# Side-chain replacements in a minibinder against a Dna-J like membrane chaperone protein

The target is the Dna-J like membrane chaperone protein of Gammaproteobacteria.

Target sequence: MHSLAAVISSKTGGGNWQQAQRGPTLEDACNVLGVKPTDDATTIKRAYRKLMSEHHPDKLVAKGLPPEMMEMAKQKAQEIQQAYELIKQQKGFK

Starting minibinder: PARELIRQMRRILRAPGISRRSRRRIRRYIREIRRARRPSAYMLISIFFSVMLAIIDEFDDSEAQNRLTRILMSV

All structures and outcomes here come from computational prediction rather than measurement.

## 1. F49P

The starting design is the first template, meaning the best design so far. Its F49, in helix 3, lies against target M52, H55, H56, P57, A73, K74 and A77. Relative to the template, F49P is predicted to bind more weakly. The mutant cannot be placed reliably on the target, probably because proline both removes a broad aromatic surface and disturbs the helix.

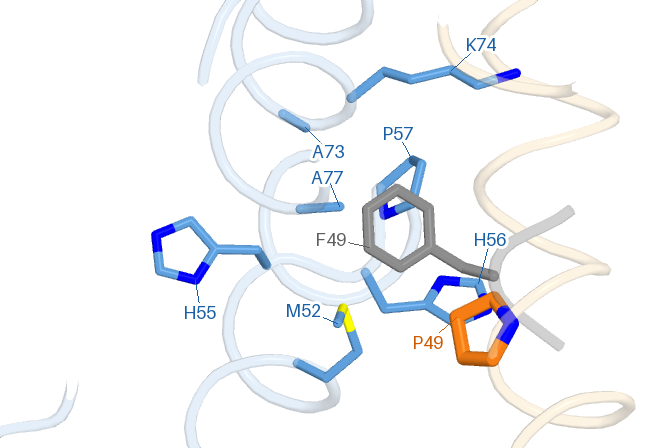
F49P laid onto the template's pose near target M52, H56, P57 and A77, with the old side chain gray, the new one orange and target residues blue. The close-ups each come from a single predicted structure, whose polar contacts are dashed; the text goes by what most predictions agree on, which may be fewer bonds.

## 2. F59N/S74K

Binder F59, in a loop, hydrogen-bonds to target K45 through its backbone, while binder S74, in helix 4, has no steady contact. F59N/S74K behaves in the model as an improved binder and becomes the template. Neither new residue engages the target steadily, but the pose shifts. Binder M52, I56 and D57 gain target Q81, Y84 and K45, respectively, while some other helix 3 contacts lapse. The benefit appears indirect and cannot be assigned to either replacement.

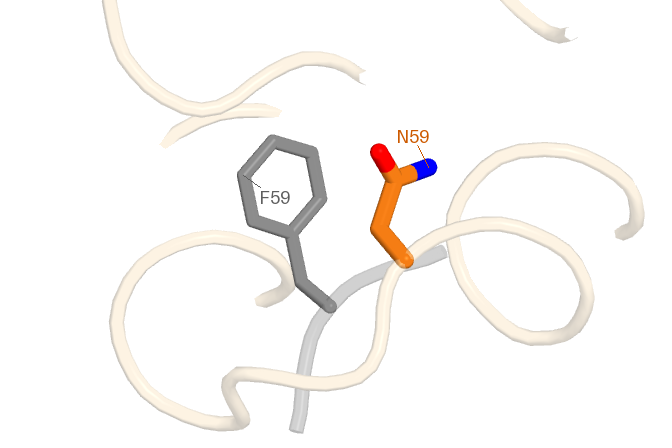
F59N, with the old binder laid onto the new pose and no target residue near enough to draw.

## 3. D57E/D60E

Binder D57, in helix 3, forms salt bridges with target K45 and R49, and binder loop residue D60 grazes target K94. In silico, D57E/D60E should greatly lower affinity. No dependable pose emerges. Both charges are preserved, which suggests that glutamate's extra length is unsuitable at one or both positions.

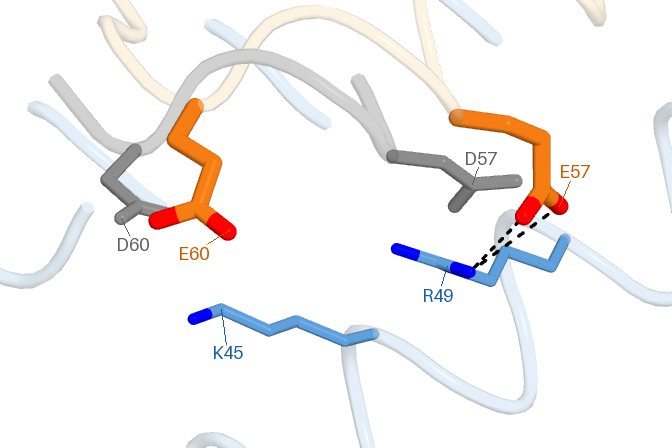
D57E/D60E beside target K45 and R49.

## 4. D57P/D60N

The same binder aspartates, one paired with target K45 and R49 and one near target K94, become proline and asparagine. The predicted effect is much reduced target engagement. The binding mode is uncertain, plausibly because two negative charges disappear beside a basic patch and proline strains the helix end.

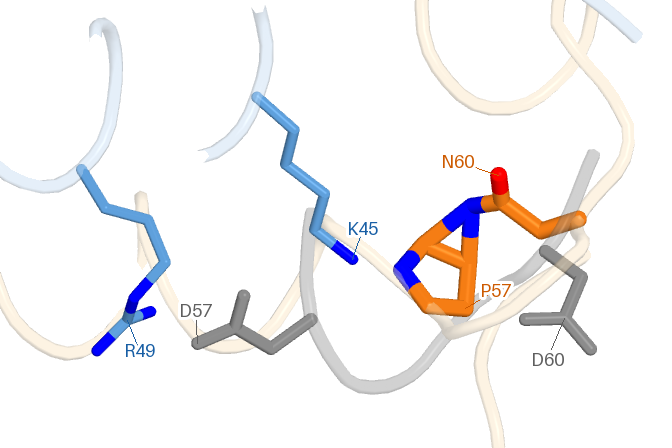
D57P/D60N laid onto the template's pose, with target K45 and R49.

## 5. T69I

Binder T69, in helix 4, rests against target Q81. Compared with the template, T69I gives far weaker predicted binding. The model finds no convincing placement. Isoleucine is larger than threonine and lacks its hydroxyl, so it may fit poorly against this polar surface.

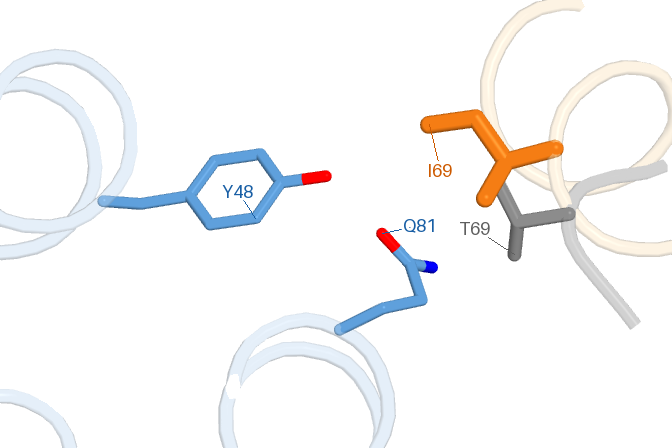
T69I beside target Y48 and Q81.

## 6. A15E/A41S

Binder A15 sits in a loop without steady target contact, and binder A41, in helix 3, touches target M70. A15E/A41S behaves computationally as a compromised binder. Neither new residue holds a contact, and the three interactions gained with F59N/S74K disappear. Polar serine may suit the target methionine less well than alanine does, although its effect is not isolated.

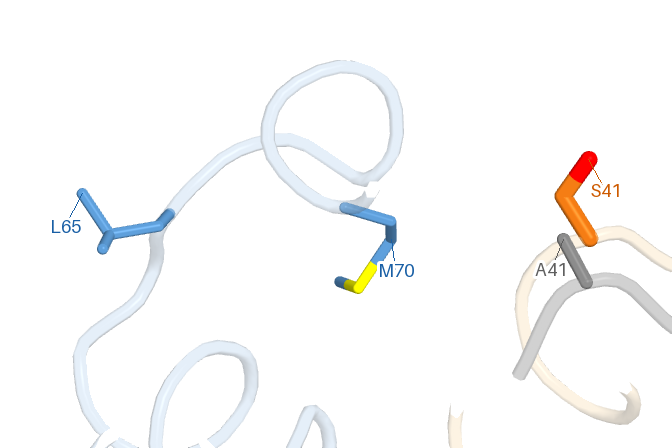
A41S beside target L65 and M70.

## 7. N66Q/T69V

In helix 4, binder N66 lies against target E85 and hydrogen-bonds to target K88, while binder T69 touches target Q81. In silico, N66Q/T69V should lower affinity. The pose shifts, and both new residues meet target Q81, the glutamine through a hydrogen bond. Losing the asparagine's contacts or the threonine's hydroxyl could explain the decline.

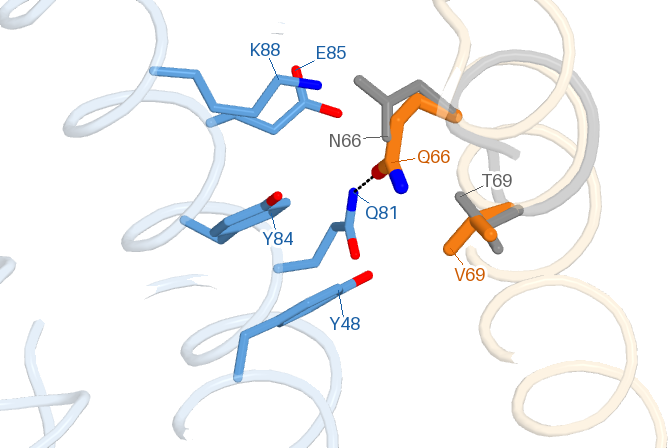
N66Q/T69V near target Q81, E85 and K88, with the old binder laid onto the new pose.

## 8. F48R

Binder F48, in helix 3, lies along target K74. The modelled effect of F48R is reduced engagement relative to the template. Arginine puts a positive charge close to that lysine, so repulsion probably replaces favorable packing against its hydrocarbon stem.

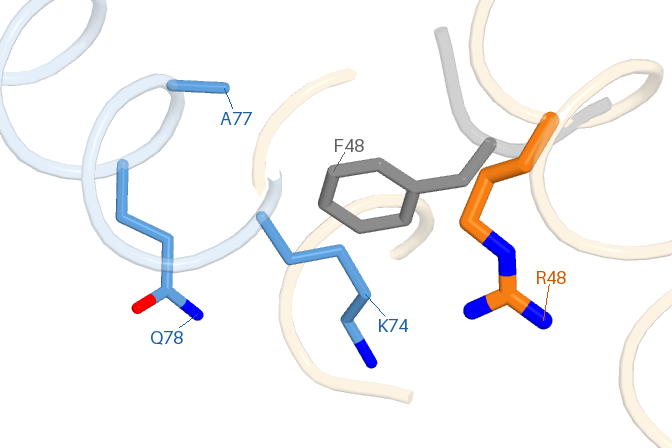
F48R beside target K74, A77 and Q78.

## 9. F48M/S62E

Binder F48 contacts target K74, and binder S62, in helix 4, hydrogen-bonds to the backbone of target F93 and K94. Against the template, F48M/S62E is predicted to be far weaker. Methionine still reaches target K74, while glutamate touches target K94 without the hydrogen bonds. A new negative charge near target E85 may be costly, but the missing aromatic ring could also contribute.

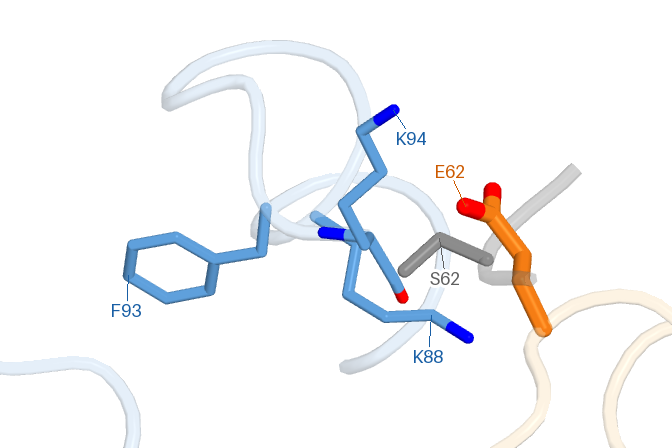
S62E beside target K88, F93 and K94.

## 10. M52N/D57W

Binder M52, in helix 3, meets target M52 and Q81, and binder D57 pairs with target K45 and R49. M52N/D57W behaves in the model as a severely compromised binder. Its pose is unresolved. Tryptophan cannot form the salt bridges and asparagine offers little nonpolar surface, so either replacement could be responsible.

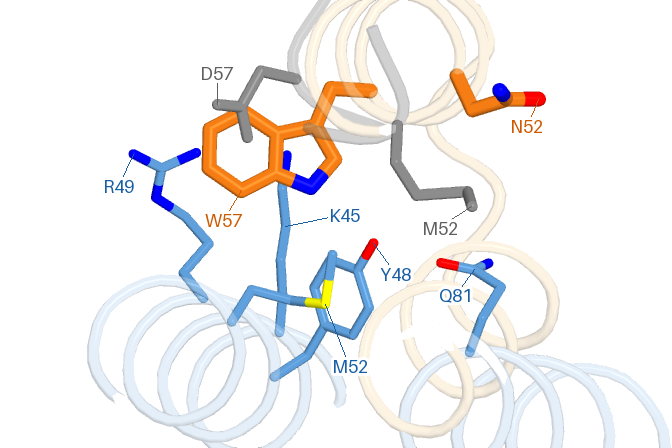
M52N/D57W laid onto the template's pose, with target K45, R49, M52 and Q81.

## 11. A15E/L53G

Binder A15 has no regular partner, whereas binder L53, in helix 3, nestles against target Y48 and M52. In silico, A15E/L53G should sharply lower affinity. No reliable complex is obtained. Glycine removes hydrophobic packing and tends to loosen helices, making it a plausible cause, but A15E also occurs in mutant 6 and cannot be assumed harmless.

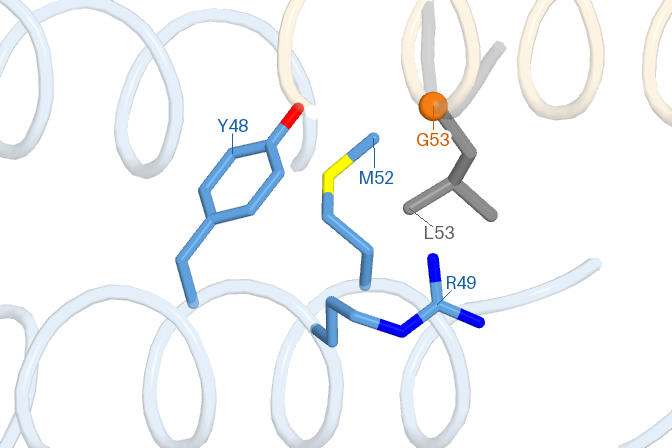
L53G laid onto the template's pose, with target Y48, R49 and M52.

## 12. S46M/D57E

Binder S46, in helix 3, lightly brushes target H56, P57 and D58, while binder D57 bridges to target K45 and R49. The computed effect of S46M/D57E is greatly reduced engagement. The placement is uncertain. Methionine may crowd the site, though the D57E shared with mutant 3 hints that the acid's length matters.

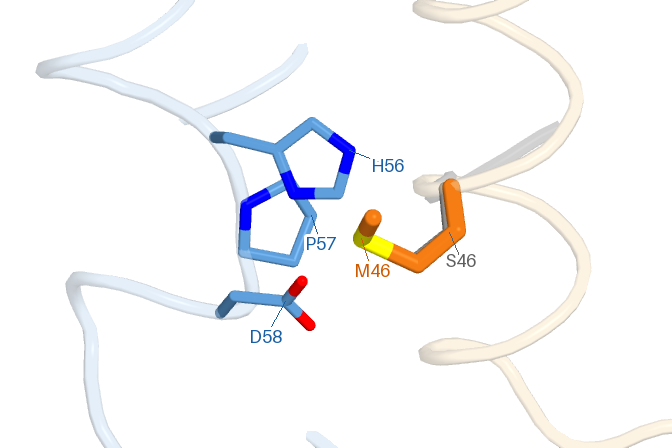
S46M laid onto the template's pose, with target H56, P57 and D58.

## 13. M52H/S62I

Binder M52 touches target M52 and Q81, and binder S62 bonds to the backbone of target F93 and K94. Relative to the template, M52H/S62I is predicted to bind far more strongly, and it is carried forward. In a shifted pose, histidine touches target M52 and hydrogen-bonds to target Y48, while isoleucine settles against target Y84 and E85. Binder S46 and S50 gain hydrogen bonds to target D58 and H56, respectively, although binder D57 releases target K45. Packing against a target helix may be worth more than bonding to the chain's end, but this mutant alone cannot separate the replacements.

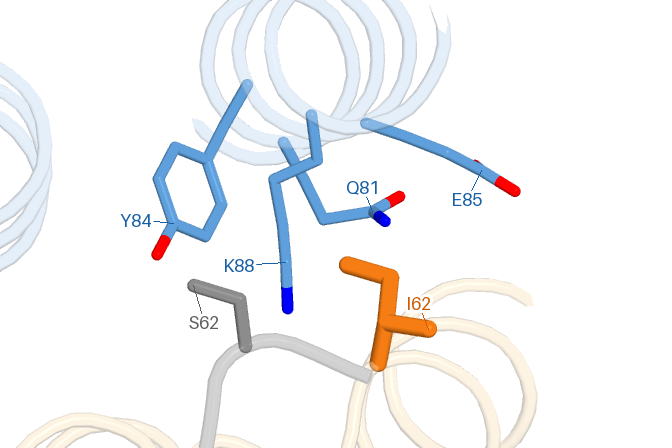
S62I near target Q81, Y84, E85 and K88, with the old binder laid onto the new pose.

## 14. I62S

Binder I62, which covers target Y84 and E85, returns to serine while binder H52 stays. I62S behaves in the model as a much poorer binder than the template. Serine contacts target K94 instead. This single replacement shows that the isoleucine matters, probably because it buries nonpolar surface against the tyrosine ring.

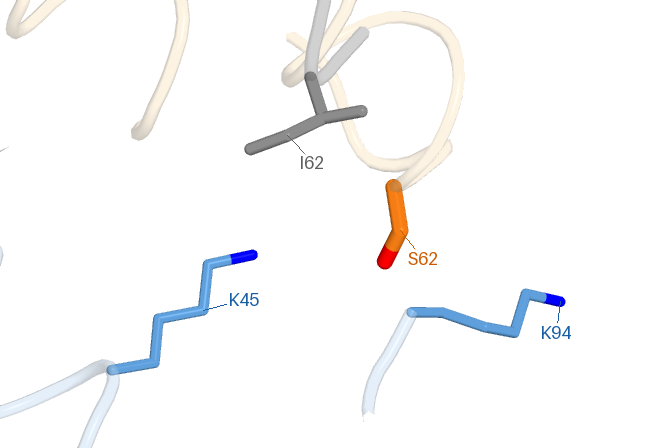
I62S near target K45 and K94, with the old binder laid onto the new pose.

## 15. T69D

In the present template, binder T69 sits against target Q78. In silico, T69D should lower affinity substantially. No trustworthy pose results. Since the isoleucine and valine mutants also fare worse, this position may need a side chain that is at once small, polar and uncharged.

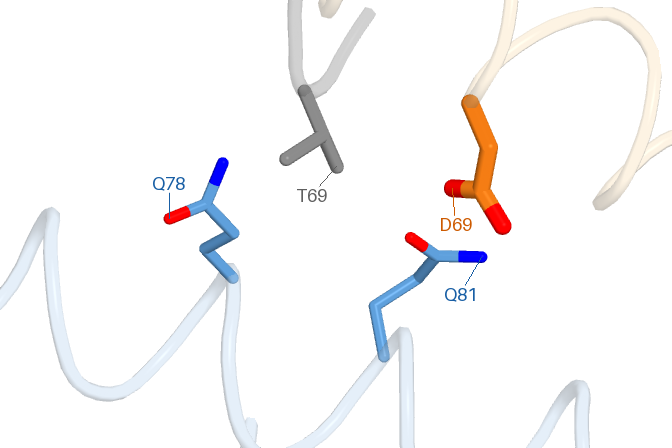
T69D laid onto the template's pose, with target Q78 and Q81.

## 16. H52M

Binder H52 hydrogen-bonds to target Y48 and touches target M52. The predicted effect of H52M is improved engagement, and the mutant becomes the template. Methionine gives up the hydrogen bond and contacts target M52 and Q81, suggesting that flexible nonpolar packing fits better here. The gain in mutant 13 therefore traces to S62I.

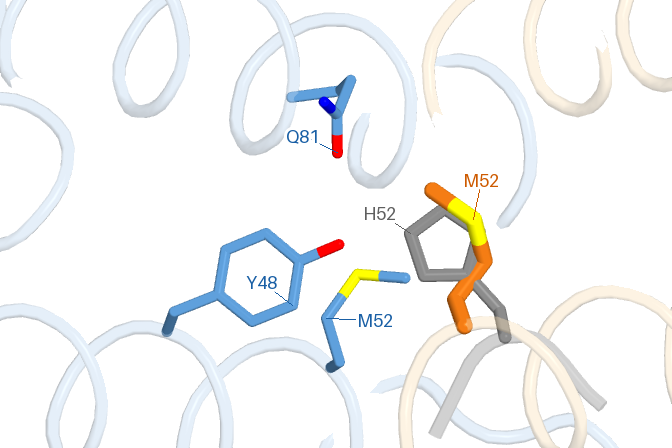
H52M beside target Y48, M52 and Q81.

## What the predictions favor

The best design overall is F59N/S62I/S74K, with a confidently modelled interface and far stronger predicted binding than the start.

Final sequence: PARELIRQMRRILRAPGISRRSRRRIRRYIREIRRARRPSAYMLISIFFSVMLAIIDENDDIEAQNRLTRILMKV

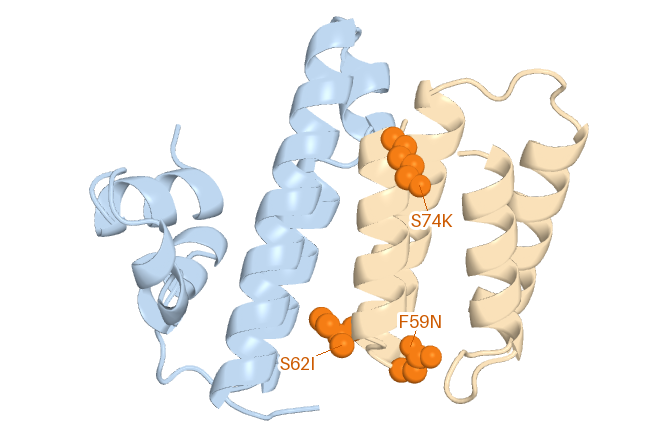
The whole final complex, with the target pale blue, the binder pale orange and side chains that differ from the start as orange spheres.

The predictions favor a hydrophobic face on binder helix 3: aromatic F49, flexible M52, and aliphatic L53 and I56. Together these cover the target surface around Y48, M52, P57 and A77. On helix 4, the clearest gain comes from nonpolar binder I62 against target Y84 and E85.

Polar residues complete the modelled interface. The short acids at binder 57 and 60 pair with target R49, K45 and K88, although neither is varied alone. Binder S46, S50 and N66 supply hydrogen bonds, and binder position 69 prefers threonine to the alternatives tried.

The predictions argue against proline or glycine on the contact face of helix 3, a positive charge facing target K74, lengthening or neutralizing the binder's aspartate pair, and added bulk or negative charge at binder position 69.